The target is a HEAT repeat domain-containing protein from Actinokineospora; the sequence used here may represent just one of its domains. Its binding site spreads across several helices and mixes hydrophobic side chains with polar and charged ones, many of them acidic.

Target sequence: MDDKSRAELLGIVRRGEVVSATDALLCIVLNEPDNRWVEQVVLECLEAGKTEAVRQLAVTCVGHIVRLHGELVDSRLRRKLDEYAKDPTYAGLVEAARDDIEVYERRGPF

The binder is a nanobody (VHH), with this starting sequence: QVQLQESGGGLVQAGGSLRLSCAASGSDLNPIVMGWYRQAPGKQREFVAISSYTHPADAGSVKGRFTISRDNAKNTVYLQMNSLEPEDTAVYYCNVFDGTGVYWGQGTQVTVSA

All structures and binding effects below are computed by modelling the interface, and none is measured.

At the outset, the binder's CDR2 loop hydrogen-bonds to target Asp23 through Ser52, Thr54 and His55, and rests Ile50 and Ala57 against target Leu26 and Leu30. In CDR3, Phe97 meets target Ala53 and Gln56, and Val102 meets target Leu93. The framework also takes part, with Gln44 against target Glu102 and Val103, and Phe47 against target His64 and Arg67. Every mutation is in the binder, and each variant is built on and compared with the baseline, the best design so far.

## Variant 1: Thr54 and Gly99

The pair p.Thr54Tyr + p.Gly99Trp underperforms in silico. In the baseline, Thr54 hydrogen-bonds to target Asp23 through both backbone and side chain, while Gly99 grazes target Ala53 and Gln56. The variant cannot be placed with confidence. Losing the short hydroxyl side chain or adding either aromatic ring could be responsible.

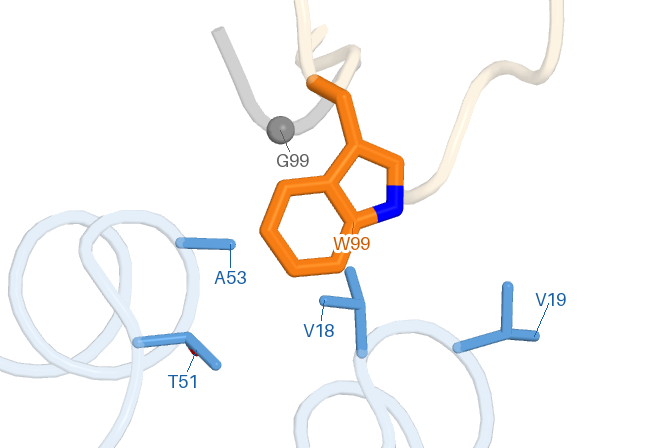
The mutation p.Gly99Trp, overlaid on the baseline pose near target Val18, Val19, Thr51 and Ala53, with the old residue gray, the new one orange and the target blue. Here and below, any dashes link polar atoms that lie close in one sampled model; the description keeps to bonds found in a majority of the models.

## Variant 2: Ser52 and Phe97

With p.Ser52Asn + p.Phe97Val, predicted binding is reduced. Ser52 normally hydrogen-bonds to target Asp23, and Phe97 lies against target Ala53 and Gln56. No reliable pose emerges. Asparagine may be too long to reproduce serine's bond, or valine too small to replace the ring.

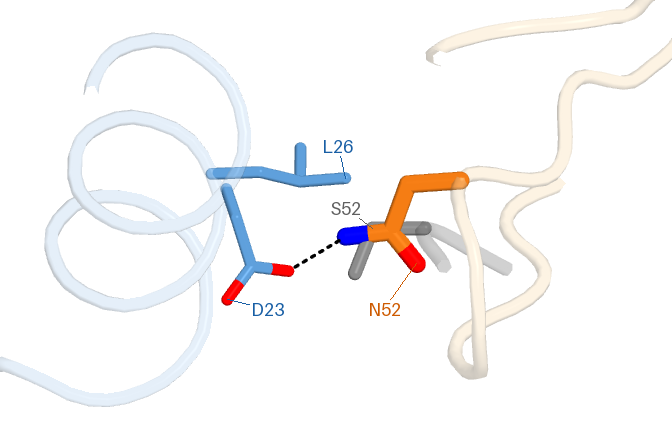
The mutation p.Ser52Asn beside target Asp23 and Leu26.

## Variant 3: Ile32

In CDR1, p.Ile32Ala leaves predicted binding essentially unchanged. Isoleucine only brushes target Val18 and Thr22, whereas alanine settles against target Val19. Binder Val33 also gains contact with target Thr22, and binder Val102 with target Gln56. These additions bring no clear advantage, so the baseline keeps Ile32.

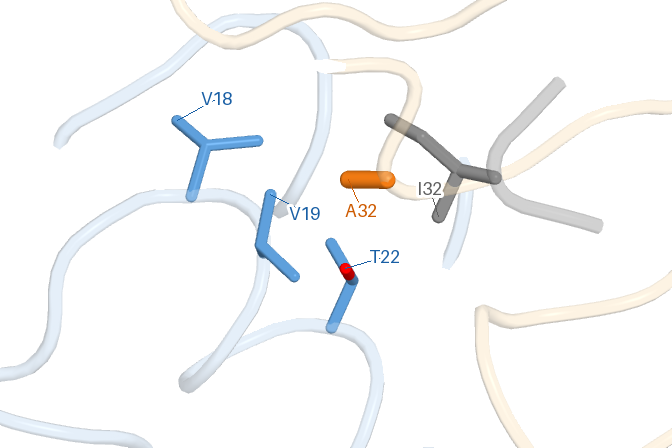
The mutation p.Ile32Ala among target Val18, Val19 and Thr22.

## Variant 4: Ile50 and Ser52

A binder carrying p.Ile50Phe + p.Ser52Arg is less likely to bind, by the model. The original residues contact target Leu26 and Asp23, respectively, and the variant has no dependable placement. Although arginine can pair with aspartate, two enlarged side chains may crowd this part of CDR2.

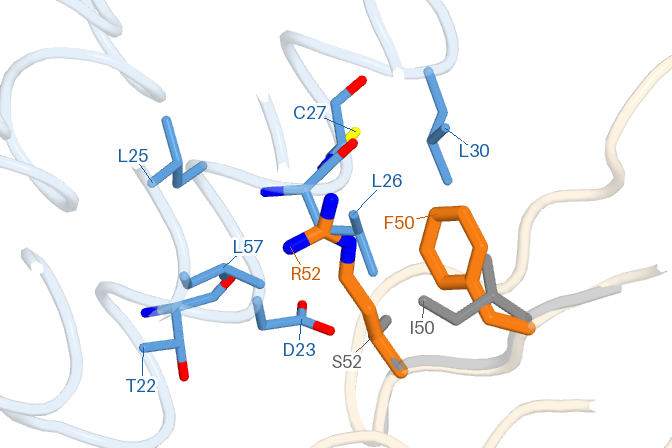
An overlay of p.Ile50Phe + p.Ser52Arg on the baseline pose, near target Thr22, Asp23, Leu26 and Leu57.

## Variant 5: Gly99

The CDR3 mutation p.Gly99Glu improves predicted binding and is carried forward. Glycine scarcely reaches the target, but glutamate rests against target Val18, probably using the nonpolar carbons beneath its charged tip. Binder Ile32 now meets that valine too, binder Gln44 adds contact with target Asp99, and binder Phe97 trades target Ala53 for Leu93. The benefit may therefore be spread across the interface.

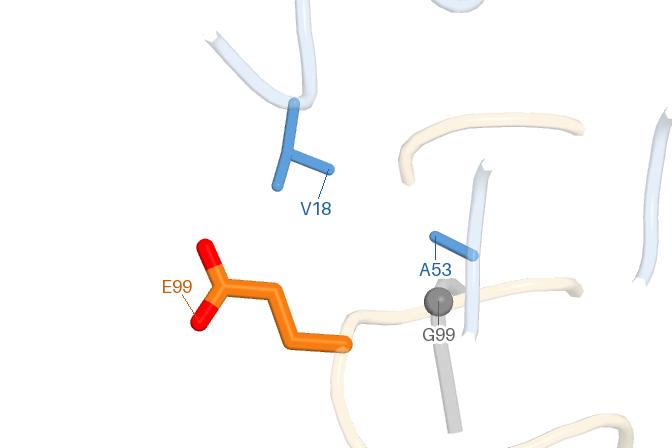
The mutation p.Gly99Glu next to target Val18 and Ala53.

## Variant 6: Gly101

For p.Gly101Pro, the predicted effect is negative. Glycine only skims target Gln56, so there is little contact to lose, yet the variant's pose is uncertain. Proline restricts the backbone and lacks an amide hydrogen, which may prevent CDR3 from taking its former shape.

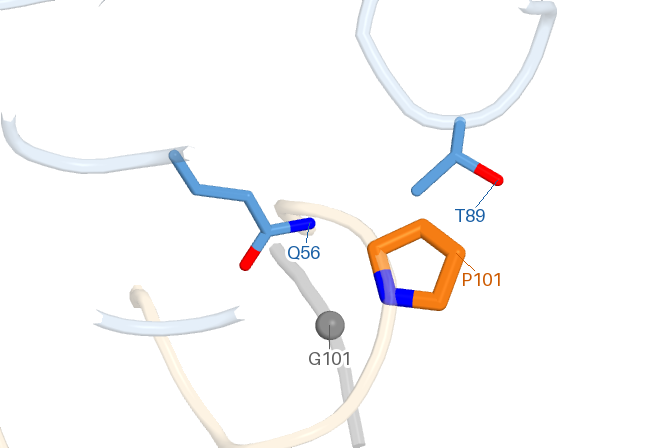
The mutation p.Gly101Pro near target Gln56 and Thr89.

## Variant 7: Thr54 and Thr100

The combination p.Thr54Ser + p.Thr100Glu outperforms in silico, and both mutations join the baseline. Serine keeps threonine's hydroxyl and preserves the backbone and side-chain hydrogen bonds to target Asp23. Binder position 100 has no consistent target contact before or after. The contacts do not explain the gain, and neither mutation can be credited alone.

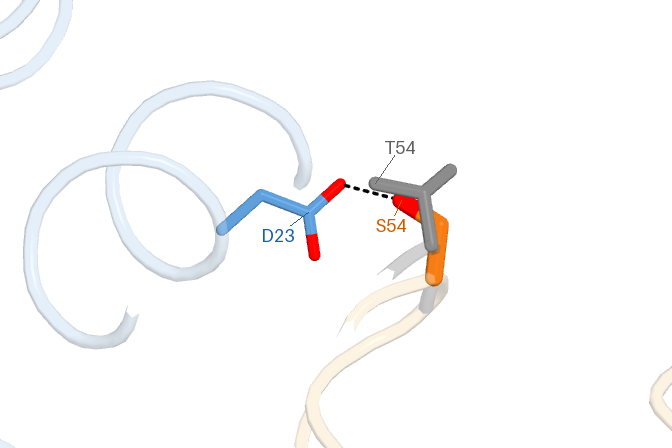
The mutation p.Thr54Ser beside target Asp23.

## Variant 8: Asp98 and Val102

Together, p.Asp98Lys + p.Val102Asp are predicted to destabilize the complex severely. Asp98 originally grazes target Ala53 and Gln56, and Val102 sits against target Gln56 and Leu93. The binder now adopts a different pose, in which neither new residue holds a contact. A charge facing leucine is a plausible cause, though the charge reversal at position 98 may contribute.

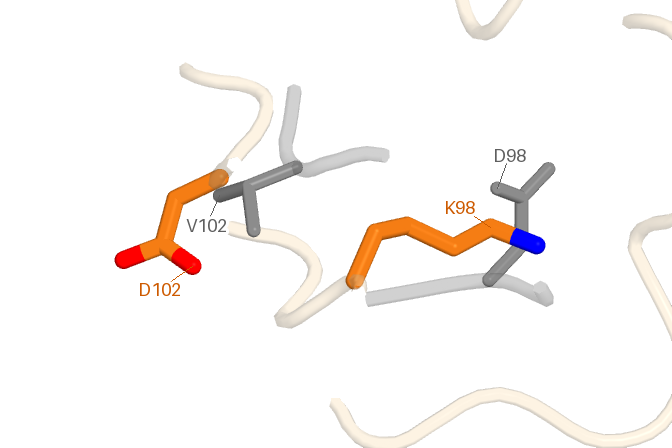
A view of p.Asp98Lys + p.Val102Asp with the baseline overlaid on the new pose and no target residue close enough to draw.

## Variant 9: Ala57

Predicted binding is reduced by p.Ala57Leu in CDR2. In this baseline, alanine lightly touches target Leu30. A longer hydrophobic side chain could in principle extend that contact, but leucine finds no steady partner, suggesting that the geometry does not suit it.

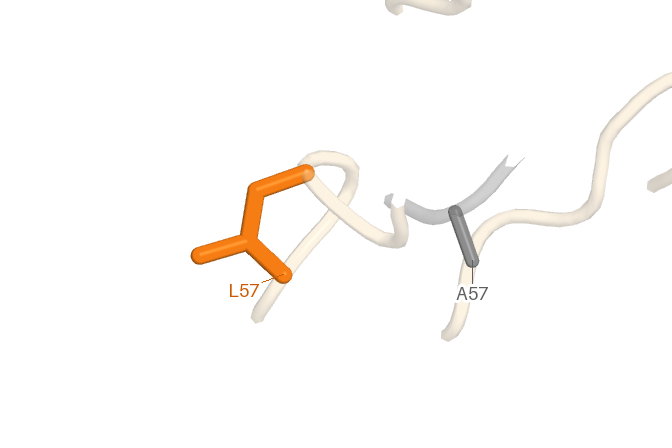
A view of p.Ala57Leu with the baseline overlaid on the new pose and no target residue within drawing range.

## Variant 10: Val102

The single mutation p.Val102Phe underperforms in silico. Valine lies against both Gln56 and Leu93 of the target, while phenylalanine retains only Leu93. Both side chains are hydrophobic, so the compact, branched shape of valine seems to matter.

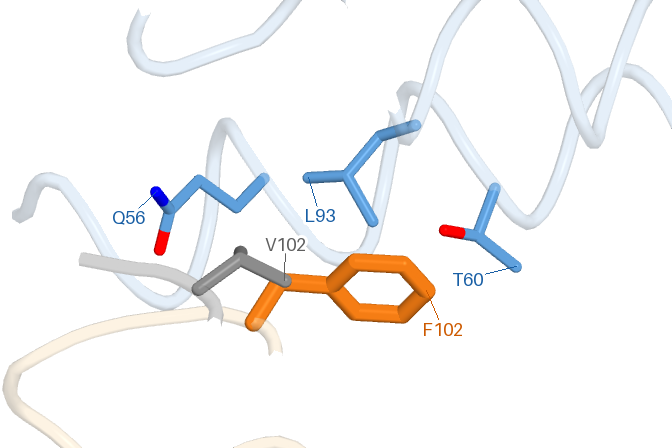
The mutation p.Val102Phe among target Gln56, Thr60 and Leu93.

## Variant 11: Ser52 and Ala59

With p.Ser52Lys + p.Ala59Gly, the predicted effect is strongly negative. Ser52 hydrogen-bonds to target Asp23 and nestles against target Leu26, whereas Ala59 has no lasting contact. The model cannot settle on a pose for the variant. Lysine may overfill serine's space despite its complementary charge, and glycine may loosen CDR2.

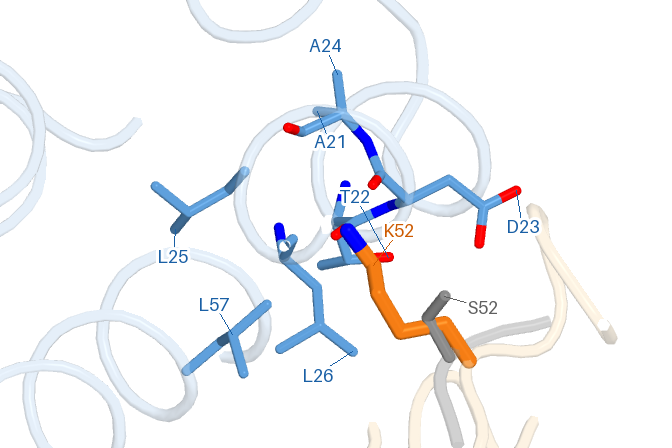
An overlay of p.Ser52Lys on the baseline pose, near target Thr22, Asp23, Leu26 and Leu57.

## Variant 12: His55

In CDR2, p.His55Val is predicted to stabilize the complex, and it enters the baseline. By this stage, histidine leans on target Asp23 without its initial hydrogen bond. Valine keeps that contact and adds target Leu26, a likely better match for a nonpolar side chain. Elsewhere, binder Ile32 gains target Ala53, while binder Glu46 loses a hydrogen bond to target Tyr104.

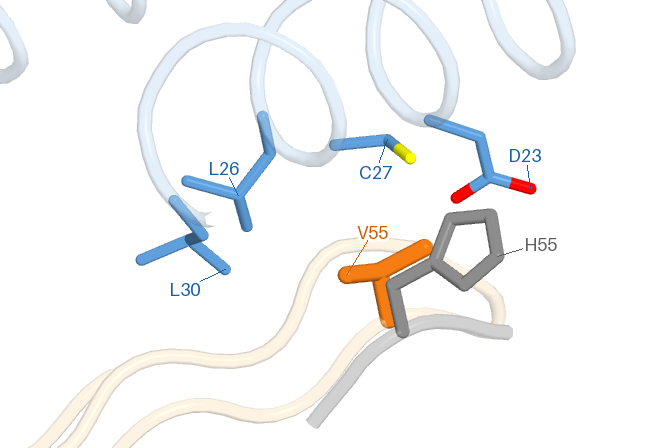
The mutation p.His55Val near target Asp23, Leu26, Cys27 and Leu30.

## Variant 13: Tyr53

After p.Tyr53Gly, the nanobody is far less likely to bind, by the model. The backbone hydrogen bond to target Asp23 survives, but tyrosine's packing against target Val19 disappears. Binder Val33, Ser52 and Ala57 also lose packing against target Leu57, Asp23 and Leu30, respectively, suggesting that the ring helps seat its surroundings. New framework hydrogen bonds to target Asp100 and Tyr104 do not compensate.

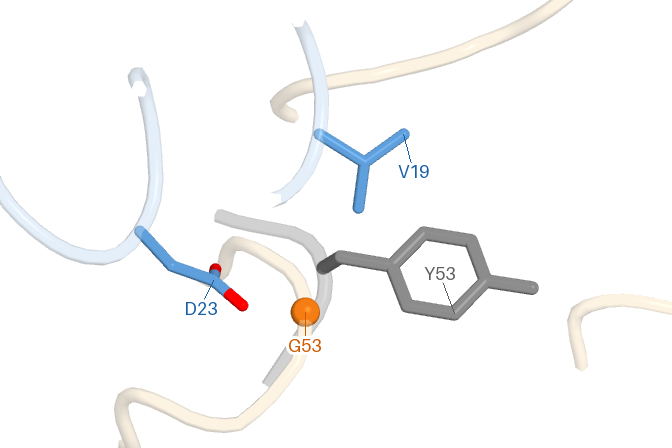
The mutation p.Tyr53Gly beside target Val19 and Asp23.

## Variant 14: Val33

The CDR1 mutation p.Val33Asp sharply reduces predicted binding. Valine is tucked against target Thr22 and Leu57, and the aspartate variant yields no trustworthy pose. Burying a carboxylate without a compensating partner is costly, which probably explains the result.

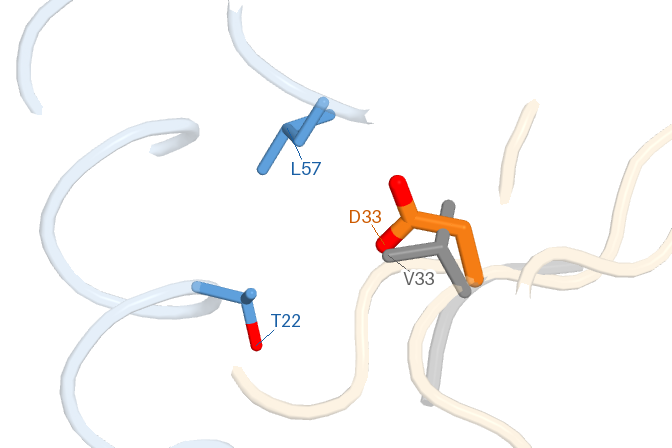
An overlay of p.Val33Asp on the baseline pose, near target Thr22 and Leu57.

## Variant 15: Ile50

The predicted effect of p.Ile50Val is negative. Isoleucine presses against target Leu26, whereas valine, one carbon shorter, only brushes target Leu26 and His64. Binder Gln44 loses its hydrogen bond to target Glu102, and binder Val102 its contact with target Leu93. New contacts appear at target Thr22 and Tyr104, but isoleucine's reach seems to be worth more.

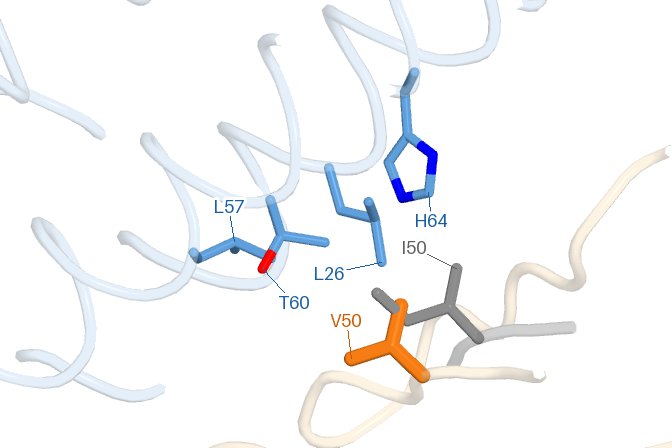
The mutation p.Ile50Val among target Leu26, Leu57, Thr60 and His64.

## Variant 16: Val33 and Tyr53

The pair p.Val33Ala + p.Tyr53Asp is predicted to destabilize the complex. Ala33 gives up target Thr22 and Leu57 and merely skims target Leu26. Asp53 loses target Val19 and the backbone bond to target Asp23, whose like charge may repel it. Binder Ile32 and Tyr37 also lose packing, despite some new contacts elsewhere. Either mutation could account for the decline.

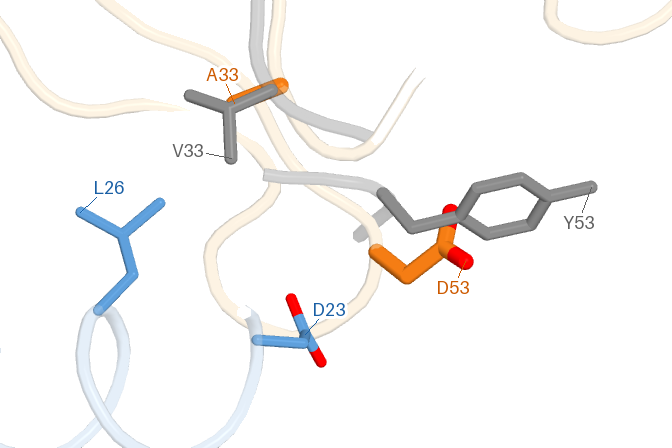
A view of p.Val33Ala + p.Tyr53Asp near target Asp23 and Leu26, with the baseline overlaid on the new pose.

## Variant 17: Tyr53

With p.Tyr53Leu, the binder underperforms in silico. Like tyrosine, leucine contacts target Val19 and bonds through its backbone to target Asp23, so the contacts leave the difference unexplained. A broad, flat ring may simply cover this surface better.

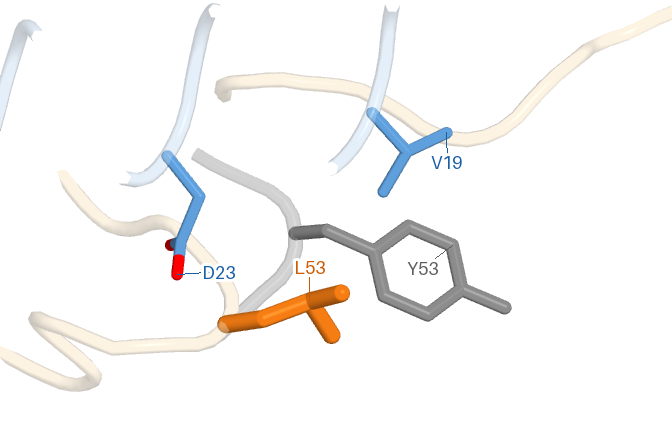
The mutation p.Tyr53Leu beside target Val19 and Asp23.

## Variant 18: Ser52 and Asp98

For p.Ser52His + p.Asp98Asn, predicted binding is greatly reduced. In the baseline, Ser52 hydrogen-bonds to target Asp23 and Asp98 hardly reaches target Gln56. The variant has no convincing placement. Crowding by histidine would fit the other results at position 52, but an effect of removing the charge at position 98 cannot be excluded.

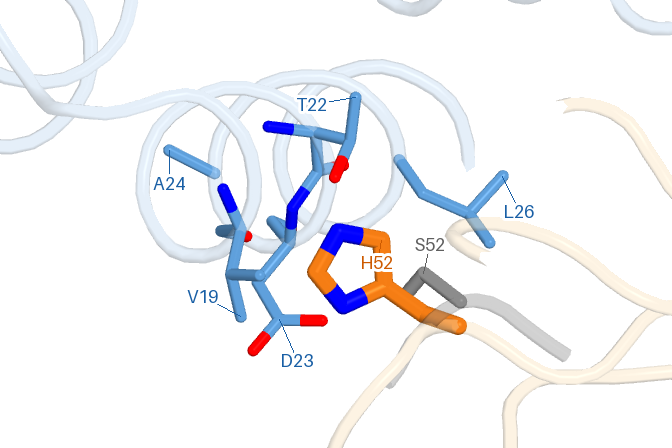
An overlay of p.Ser52His on the baseline pose, near target Val19, Thr22, Asp23 and Leu26.

## Variant 19: Gly101

In CDR3, p.Gly101Asn makes the nanobody more likely to bind, by the model, and is kept. Glycine grazes target Gln56, and asparagine lightly touches both that residue and target Thr89. Such faint contacts explain little. Unlike proline, asparagine tolerates many backbone shapes available to glycine, so it may add a polar group without distorting the loop.

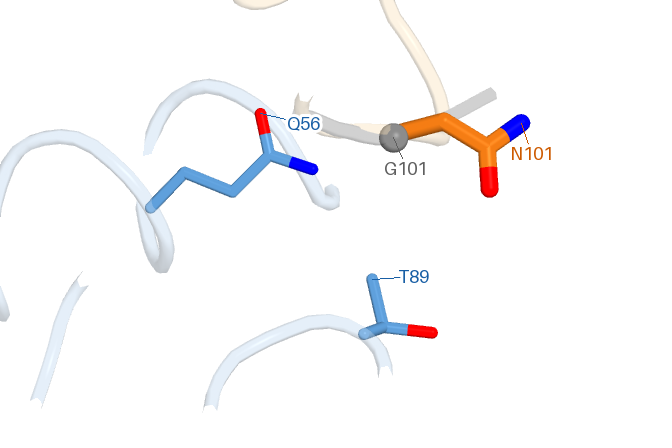
The mutation p.Gly101Asn near target Gln56 and Thr89.

## The final design

Variant 19 is the best design overall, with predicted binding greatly improved over the start. It carries p.Thr54Ser + p.His55Val + p.Gly99Glu + p.Thr100Glu + p.Gly101Asn, and its interface is modelled with confidence.

Final sequence: QVQLQESGGGLVQAGGSLRLSCAASGSDLNPIVMGWYRQAPGKQREFVAISSYSVPADAGSVKGRFTISRDNAKNTVYLQMNSLEPEDTAVYYCNVFDEENVYWGQGTQVTVSA

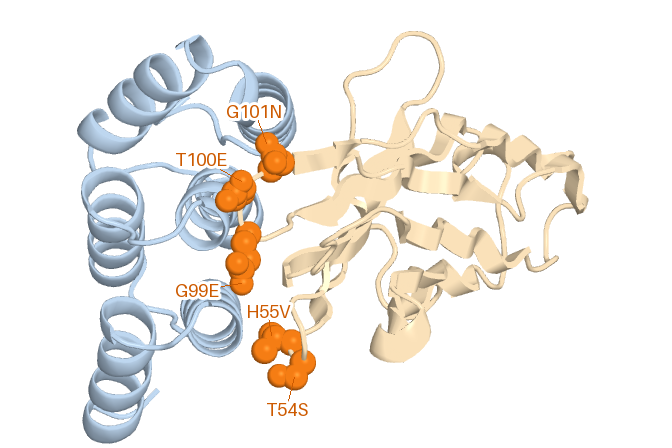
The whole final complex, with the target pale blue, the binder pale orange and side chains that differ from the start shown as orange spheres.

## What this target wants

The predictions favor a CDR2 that holds target Asp23 with small hydroxyl side chains, Ser52 and Ser54, supported by backbone hydrogen bonds. Around this polar center they favor well-fitted hydrophobic packing: binder Tyr53 on target Val19, binder Ile50 and Val55 on target Leu26, and binder Val33 on target Leu57.

In CDR3, the preferred design sets aromatic Phe97 and compact Val102 against target Gln56 and Leu93, with asparagine at position 101. Binder Glu99 covers target Val18, and the backbones of Glu99 and Glu100 bond to target Ala53 and Gln56. The framework completes the modelled interface: Arg45 forms salt bridges with target Glu95 and Asp99, Gln44 bonds to target Glu102, and the binder's Tyr37, Phe47 and Trp104 supply aromatic packing. These framework residues remain untested by mutation.

On the binder, the predictions argue against shrinking Ile50 or Tyr53, enlarging Ala57 or Val102, and placing aspartate at position 33 or proline at 101. Larger residues at 52, even positively charged ones, also look unfavorable, as do aspartate at 102 and replacements of Asp98, although that evidence comes only from paired mutations.